# Substitutions in a minibinder against a YCII-related protein

The target was a YCII-related domain-containing protein from Actinomycetes, possibly a single domain of it: MAYFAVRYTYSDDTAELDRVRPSHREFLASLTAGPLVASGPFVGAARPSALLLLRAGSGDEVTSALDADPFWAAGLIGERLVEEWNPIIGVFADN

The starting design was an 88-residue minibinder: DIYLEEIRKALEKRDIYGTISALYKYILKKEEKDKALYSAKYVYDYFVKKRESEEARKKALEKLRELGLSEEVIKKIKEIYEEWKKLN

The site was mostly helical. Binder helix 2 lay against target Ser64, Ala65, Ala68 and Ala73. Binder helix 3 ran from target Arg19, past a nonpolar patch formed by Val20, Pro70 and Ala74, to Phe27, Ser30 and Leu31.

All structures and outcomes here are computed predictions, untested by experiment. Each candidate was made from the best design so far, the incumbent, and compared with it.

## 1. Tyr38 to Glu

Changing binder Tyr38 to Glu, in helix 3, put the candidate far behind in the prediction. The tyrosine had rested against target Ser23, whereas the variant could not be placed reliably on the target. Losing the ring, adding a negative charge or both may have been responsible.

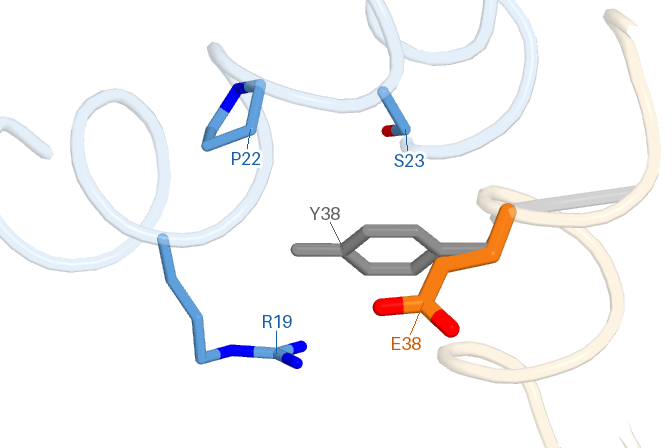
Tyr38 to Glu is overlaid on the earlier pose, with the old side chain gray, the new one orange, and target Arg19, Pro22 and Ser23 blue. Each close-up shows one of several predicted models, with close polar atoms joined by dashes; only those that persist from model to model count as bonds in the text.

## 2. Leu37 to Lys

Binder Leu37 to Lys, one position earlier, also came out far behind. The leucine had covered target Val20, Pro70 and Ala74, and with lysine no convincing complex emerged. That nonpolar patch probably suited the shape of leucine and offered nothing to compensate a buried charge.

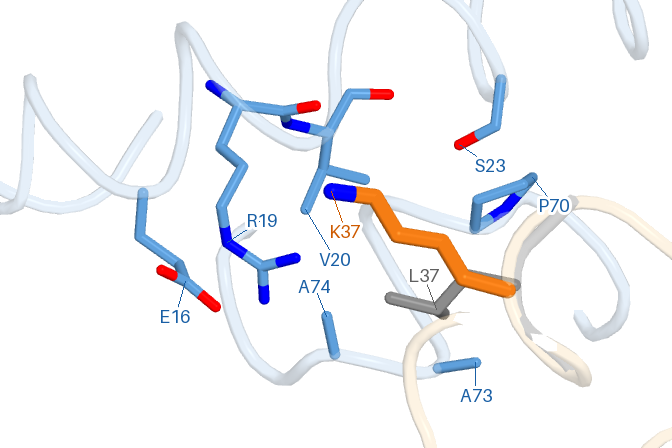
Leu37 to Lys is superimposed on the earlier pose near target Val20, Pro70 and Ala74.

## 3. Tyr17 to Ala, Tyr44 to Phe, Asp45 to Glu

A candidate combining Tyr17 to Ala, Tyr44 to Phe and Asp45 to Glu fell far behind the incumbent. Binder Tyr17 had spread from helix 2 over target Pro35, Glu61, Ser64 and Ala65. On helix 3, Tyr44 had hydrogen-bonded to the backbone of target Gly34, and Asp45 to target Ser30. Any of these could have suffered, but the variant's placement was uncertain and the effects could not be separated.

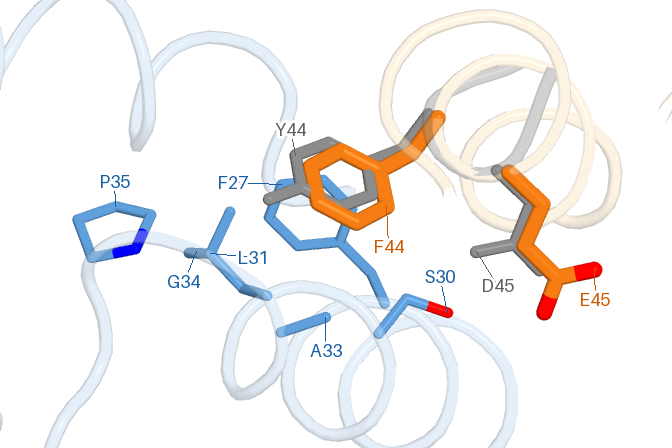
Tyr44 to Phe and Asp45 to Glu are laid onto the earlier pose beside target Phe27, Ser30, Leu31 and Gly34.

## 4. Tyr38 to Phe

With Tyr38 to Phe, the binder again came out far behind. The ring that had met target Ser23 was retained, yet no dependable binding mode was found. Only the hydroxyl was missing, which suggested a need for a polar tip here, although the contacts showed no hydrogen bond from it.

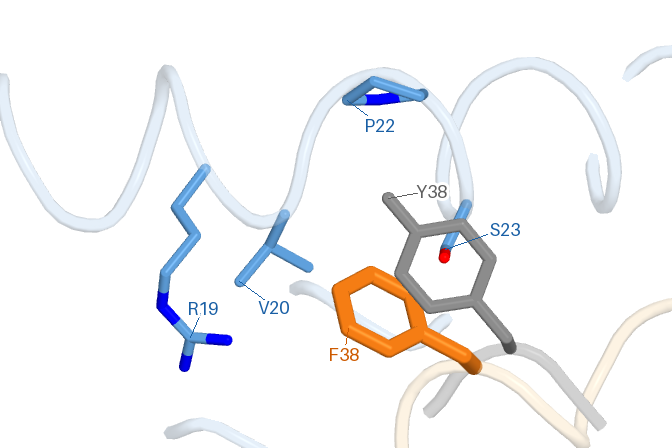
Tyr38 to Phe is shown with target Arg19, Val20, Pro22 and Ser23.

## 5. Asp15 to Asn, Tyr24 to Phe, Tyr44 to Gln

Together, Asp15 to Asn, Tyr24 to Phe and Tyr44 to Gln came out ahead in the prediction, and all three were carried forward. Binder residue 15, in a loop, still only grazed target Ser64, and Phe24 sat on target Ala68 and Ala73 as the tyrosine had.

More changed at binder position 44. Glutamine kept the packing against target Phe27, Ser30 and Leu31, but exchanged the hydrogen bond to the Gly34 backbone for bonds to the Phe27 backbone and Ser30. Binder Lys41 meanwhile lost its bond to that serine. An amide, able to both donate and accept, was a plausible source of the gain, though this candidate alone could not establish that.

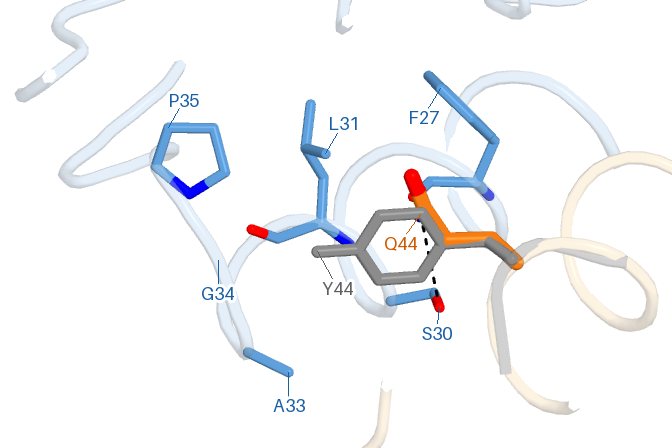
Tyr44 to Gln appears among target Phe27, Ser30, Leu31 and Gly34.

## 6. Lys50 to Gly

The substitution of Lys50 to Gly, late in binder helix 3, moved the candidate ahead and made it the incumbent. The lysine had leaned on target Ala33, while glycine made no lasting contact with the target. The contacts did not explain the improvement.

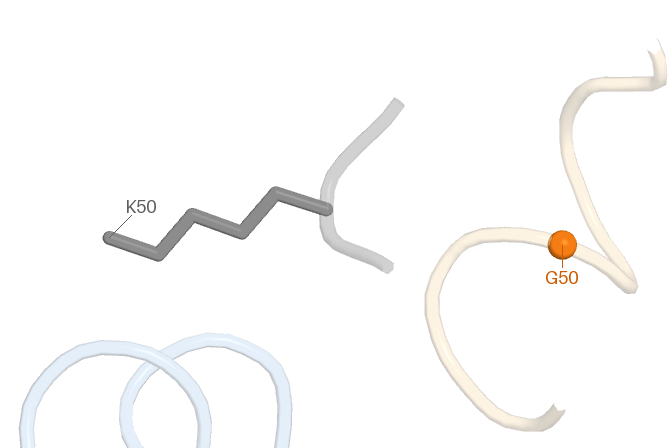
Lys50 to Gly is shown with the old binder laid onto the new pose and no target residue near enough to draw.

## 7. Gln44 to Tyr

Reverting binder Gln44 to Tyr left the candidate behind in the prediction. The ring lay against target Phe27, Ser30 and Leu31 but made none of glutamine's hydrogen bonds. Binder Lys41 regained its bond to target Ser30, and binder Tyr17 lost touch with target Leu31. With position 44 isolated, glutamine was preferred, probably because it added hydrogen bonding to its packing.

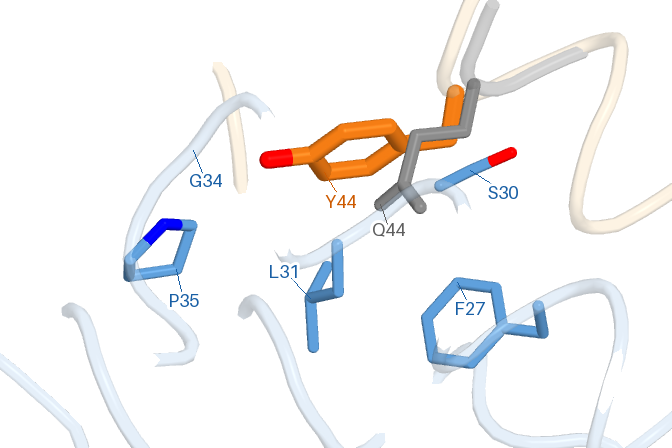
Gln44 to Tyr is drawn beside target Phe27, Ser30 and Leu31.

## 8. Leu37 to Ile

The candidate carrying Leu37 to Ile finished far behind. In the incumbent, the leucine touched target Pro70; isoleucine touched Ala74 as well, and binder Tyr38 gained a hydrogen bond to target Arg19. However, binder Tyr17 lost contact with target Ser64, and binder Lys33 lost its salt bridge to target Glu16, along with its like-charge approach to Arg19. Branching next to the backbone may have altered how the helix sat.

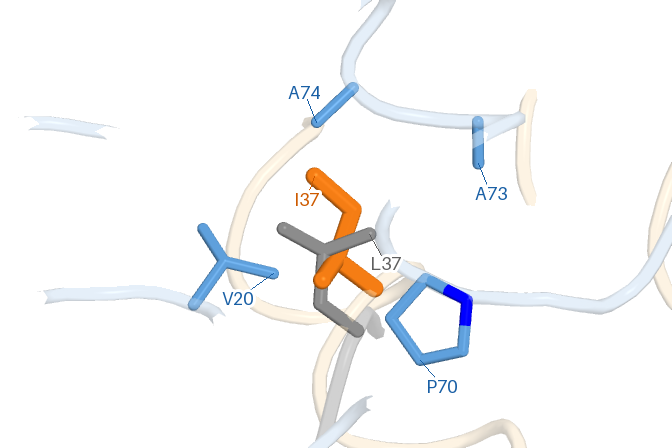
Leu37 to Ile faces target Val20, Pro70, Ala73 and Ala74.

## 9. Leu37 to Asp, Gln44 to Tyr, Asp45 to Ile

The prediction put the combination of Leu37 to Asp, Gln44 to Tyr and Asp45 to Ile far behind. Binder Asp37 still met target Pro70, but brought a carboxylate to a nonpolar surface. Binder Tyr44 and Ile45 touched target Ser30 without hydrogen-bonding to it. New packing elsewhere, including binder Phe24 on target Pro70, apparently could not offset these mismatches in polarity, whose individual costs remained unknown.

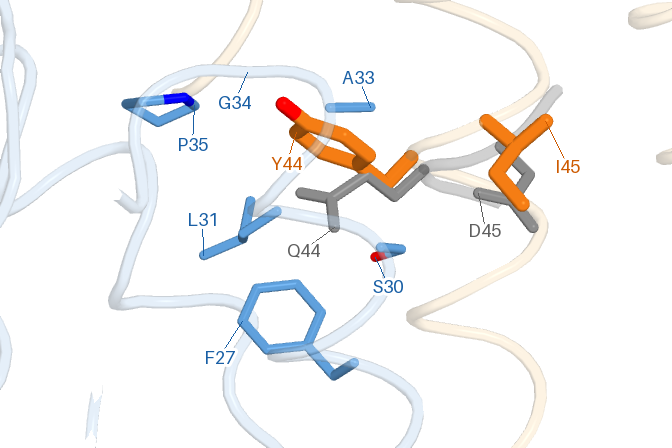
Gln44 to Tyr and Asp45 to Ile are shown near target Phe27, Ser30 and Leu31.

## 10. Asn15 to Gln, Asp45 to Tyr, Lys58 to Glu

Asn15 to Gln, Asp45 to Tyr and Lys58 to Glu jointly came out far behind. In the incumbent, binder Asn15 hydrogen-bonded to target Ser64 and binder Asp45 to target Ser30; their larger replacements kept neither bond. Binder Gln44 also switched its Ser30 bond to that residue's backbone and lost its packing on target Phe27 and Leu31. Position 58, in helix 4, had no persistent target contact either way, so the disturbance around the serines seemed the likelier cause.

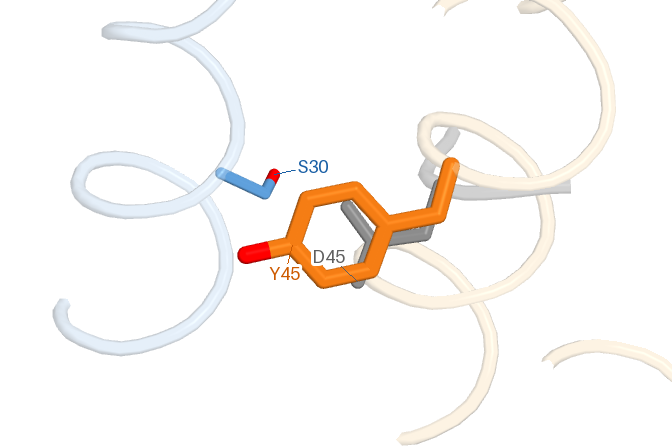
Asp45 to Tyr is drawn next to target Ser30.

## 11. Leu37 to Ala

Trimming binder Leu37 to Ala sent the candidate far behind the incumbent. Leucine had reached target Pro70, and without it the binder had no well-defined position. A methyl group was presumably too short to cover the patch, so being nonpolar and favoring a helix was not enough.

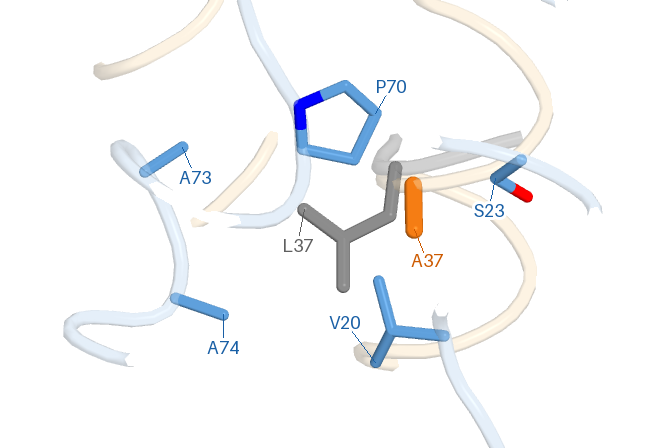
Leu37 to Ala appears with target Val20, Pro70 and Ala74.

## 12. Tyr17 to Thr, Tyr38 to Ser, Lys41 to His

This candidate carried Tyr17 to Thr, Tyr38 to Ser and Lys41 to His, and it landed far behind. Binder Tyr17 had covered target Leu31, Pro35, Ser64 and Ala65, while Tyr38 had met target Ser23 and Lys41 target Glu26. No trustworthy complex was predicted. Every replacement was shorter, so lost reach was a reasonable explanation, though no single substitution could be blamed.

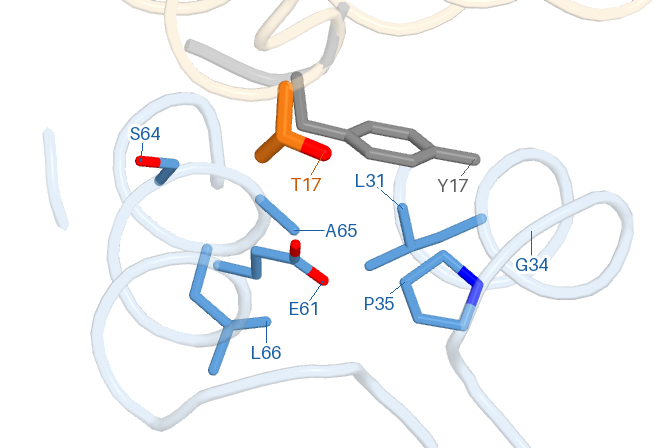
Tyr17 to Thr is overlaid on the earlier pose near target Leu31, Pro35, Ser64 and Ala65.

## 13. Ser21 to Leu, Leu37 to Phe, Asp45 to Glu

With Ser21 to Leu, Leu37 to Phe and Asp45 to Glu, the design came out far behind in the prediction. Binder Ser21, in helix 2, had hydrogen-bonded to the backbone of target Ser64, which a leucine side chain cannot do. The other substitutions enlarged the residues facing target Pro70 and Ser30. Crowding was possible at each position, but the modelled arrangement was too uncertain to tell.

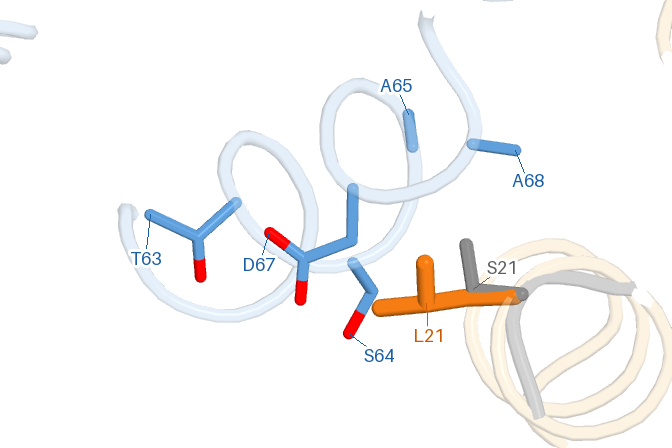
Ser21 to Leu is superimposed on the earlier pose beside target Ser64, Asp67 and Ala68.

## 14. Tyr38 to Lys

Binder Tyr38 to Lys came out ahead and was kept in the new incumbent. Lysine only brushed target Ser23, where tyrosine had packed, so direct contact did not account for the gain. Given the glutamate and phenylalanine results, this position may favor a long side chain with a polar, nonacidic end. Positive charge might also suit a target that is acidic overall, although Lys38 formed no salt bridge.

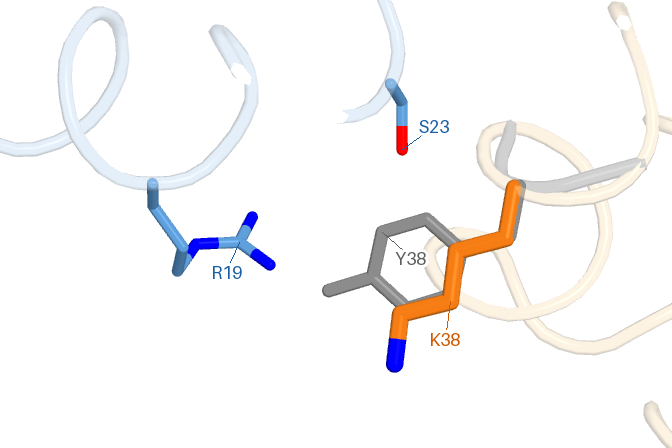
Tyr38 to Lys is shown alongside target Arg19 and Ser23.

## 15. Asn15 to Asp, Ser21 to Thr, Asp45 to Tyr

Combining Asn15 to Asp, Ser21 to Thr and Asp45 to Tyr left the candidate far behind. Binder residue 15 lost its hydrogen bond to target Ser64, Thr21 kept the bond to the target backbone at Ser64 but not at Ala68, and residue 45 let go of target Ser30. Binder Gln44 also lost its bond to the target Phe27 backbone, and Leu37 its contact with target Val20. These scattered losses seemingly outweighed a new salt bridge from binder Lys41 to target Glu26.

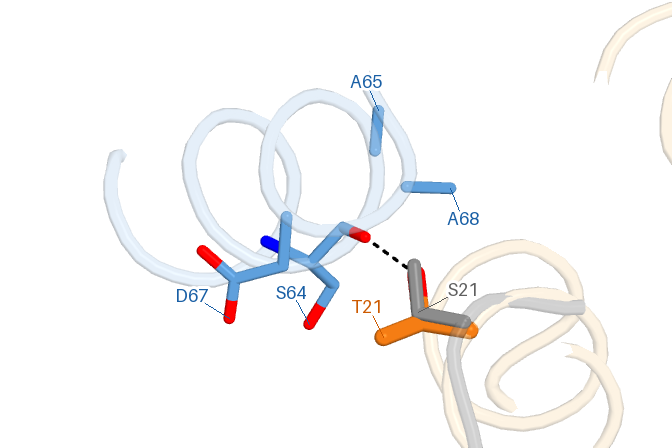
Ser21 to Thr is drawn with target Ser64, Ala65, Asp67 and Ala68.

## 16. Leu37 to Ile

Repeated with Lys38 now in the binder, Leu37 to Ile again came out far behind. Leucine contacted target Val20, Pro70 and Ala74, whereas isoleucine missed Ala74. Since isoleucine had gained that very contact in candidate 8 and still fared badly, side-chain shape or its lower helix propensity was a more consistent explanation than any one contact.

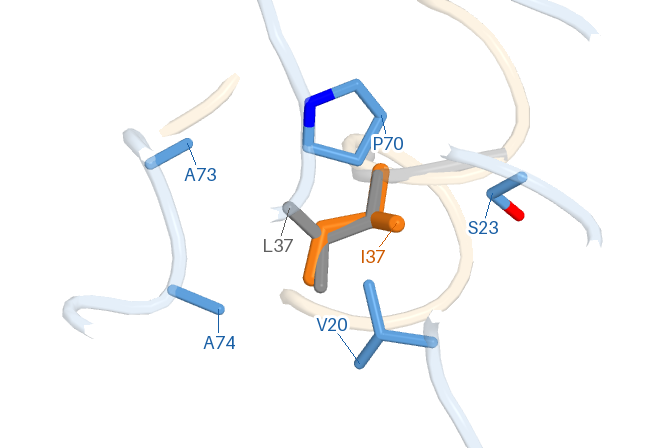
Leu37 to Ile is shown against target Val20, Pro70 and Ala74.

## The best design and what the target favors

Candidate 14 was the best overall, far ahead of the start in the prediction and with a confidently modelled interface. It carried Asp15 to Asn, Tyr24 to Phe, Tyr38 to Lys, Tyr44 to Gln and Lys50 to Gly.

Its sequence was: DIYLEEIRKALEKRNIYGTISALFKYILKKEEKDKALKSAKYVQDYFVKGRESEEARKKALEKLRELGLSEEVIKKIKEIYEEWKKLN

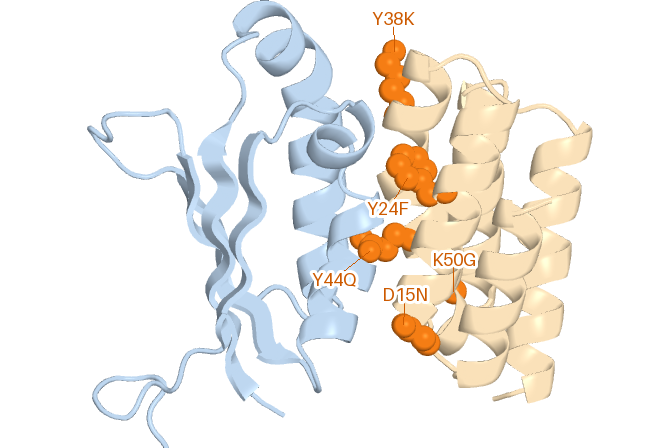
The final complex is shown with the target pale blue, the binder pale orange, and the side chains that differ from the start as orange spheres.

On binder helix 3, the predictions favored leucine at 37 against target Val20, Pro70 and Ala74. They preferred glutamine to tyrosine at 44, where it hydrogen-bonded to target Ser30 and the Phe27 backbone, with binder Asp45 sharing the serine. Lysine at 38 and glycine at 50 helped despite little or no contact. Binder Asp34, paired with target Arg19, was never varied.

In and near helix 2, the favored design used Tyr17 to cover target Leu31, Pro35, Ser64 and Ala65, an aromatic ring at 24 over target Ala68 and Ala73, and small polar Asn15 and Ser21 to hydrogen-bond around target Ser64. These positions, like 45, changed only in combinations, so their individual requirements were less certain.

The predictions argued against charged, shortened or beta-branched residues at 37, against glutamate or phenylalanine at 38 and, more tentatively, against bulkier replacements for the short polar side chains facing target Ser30 and Ser64.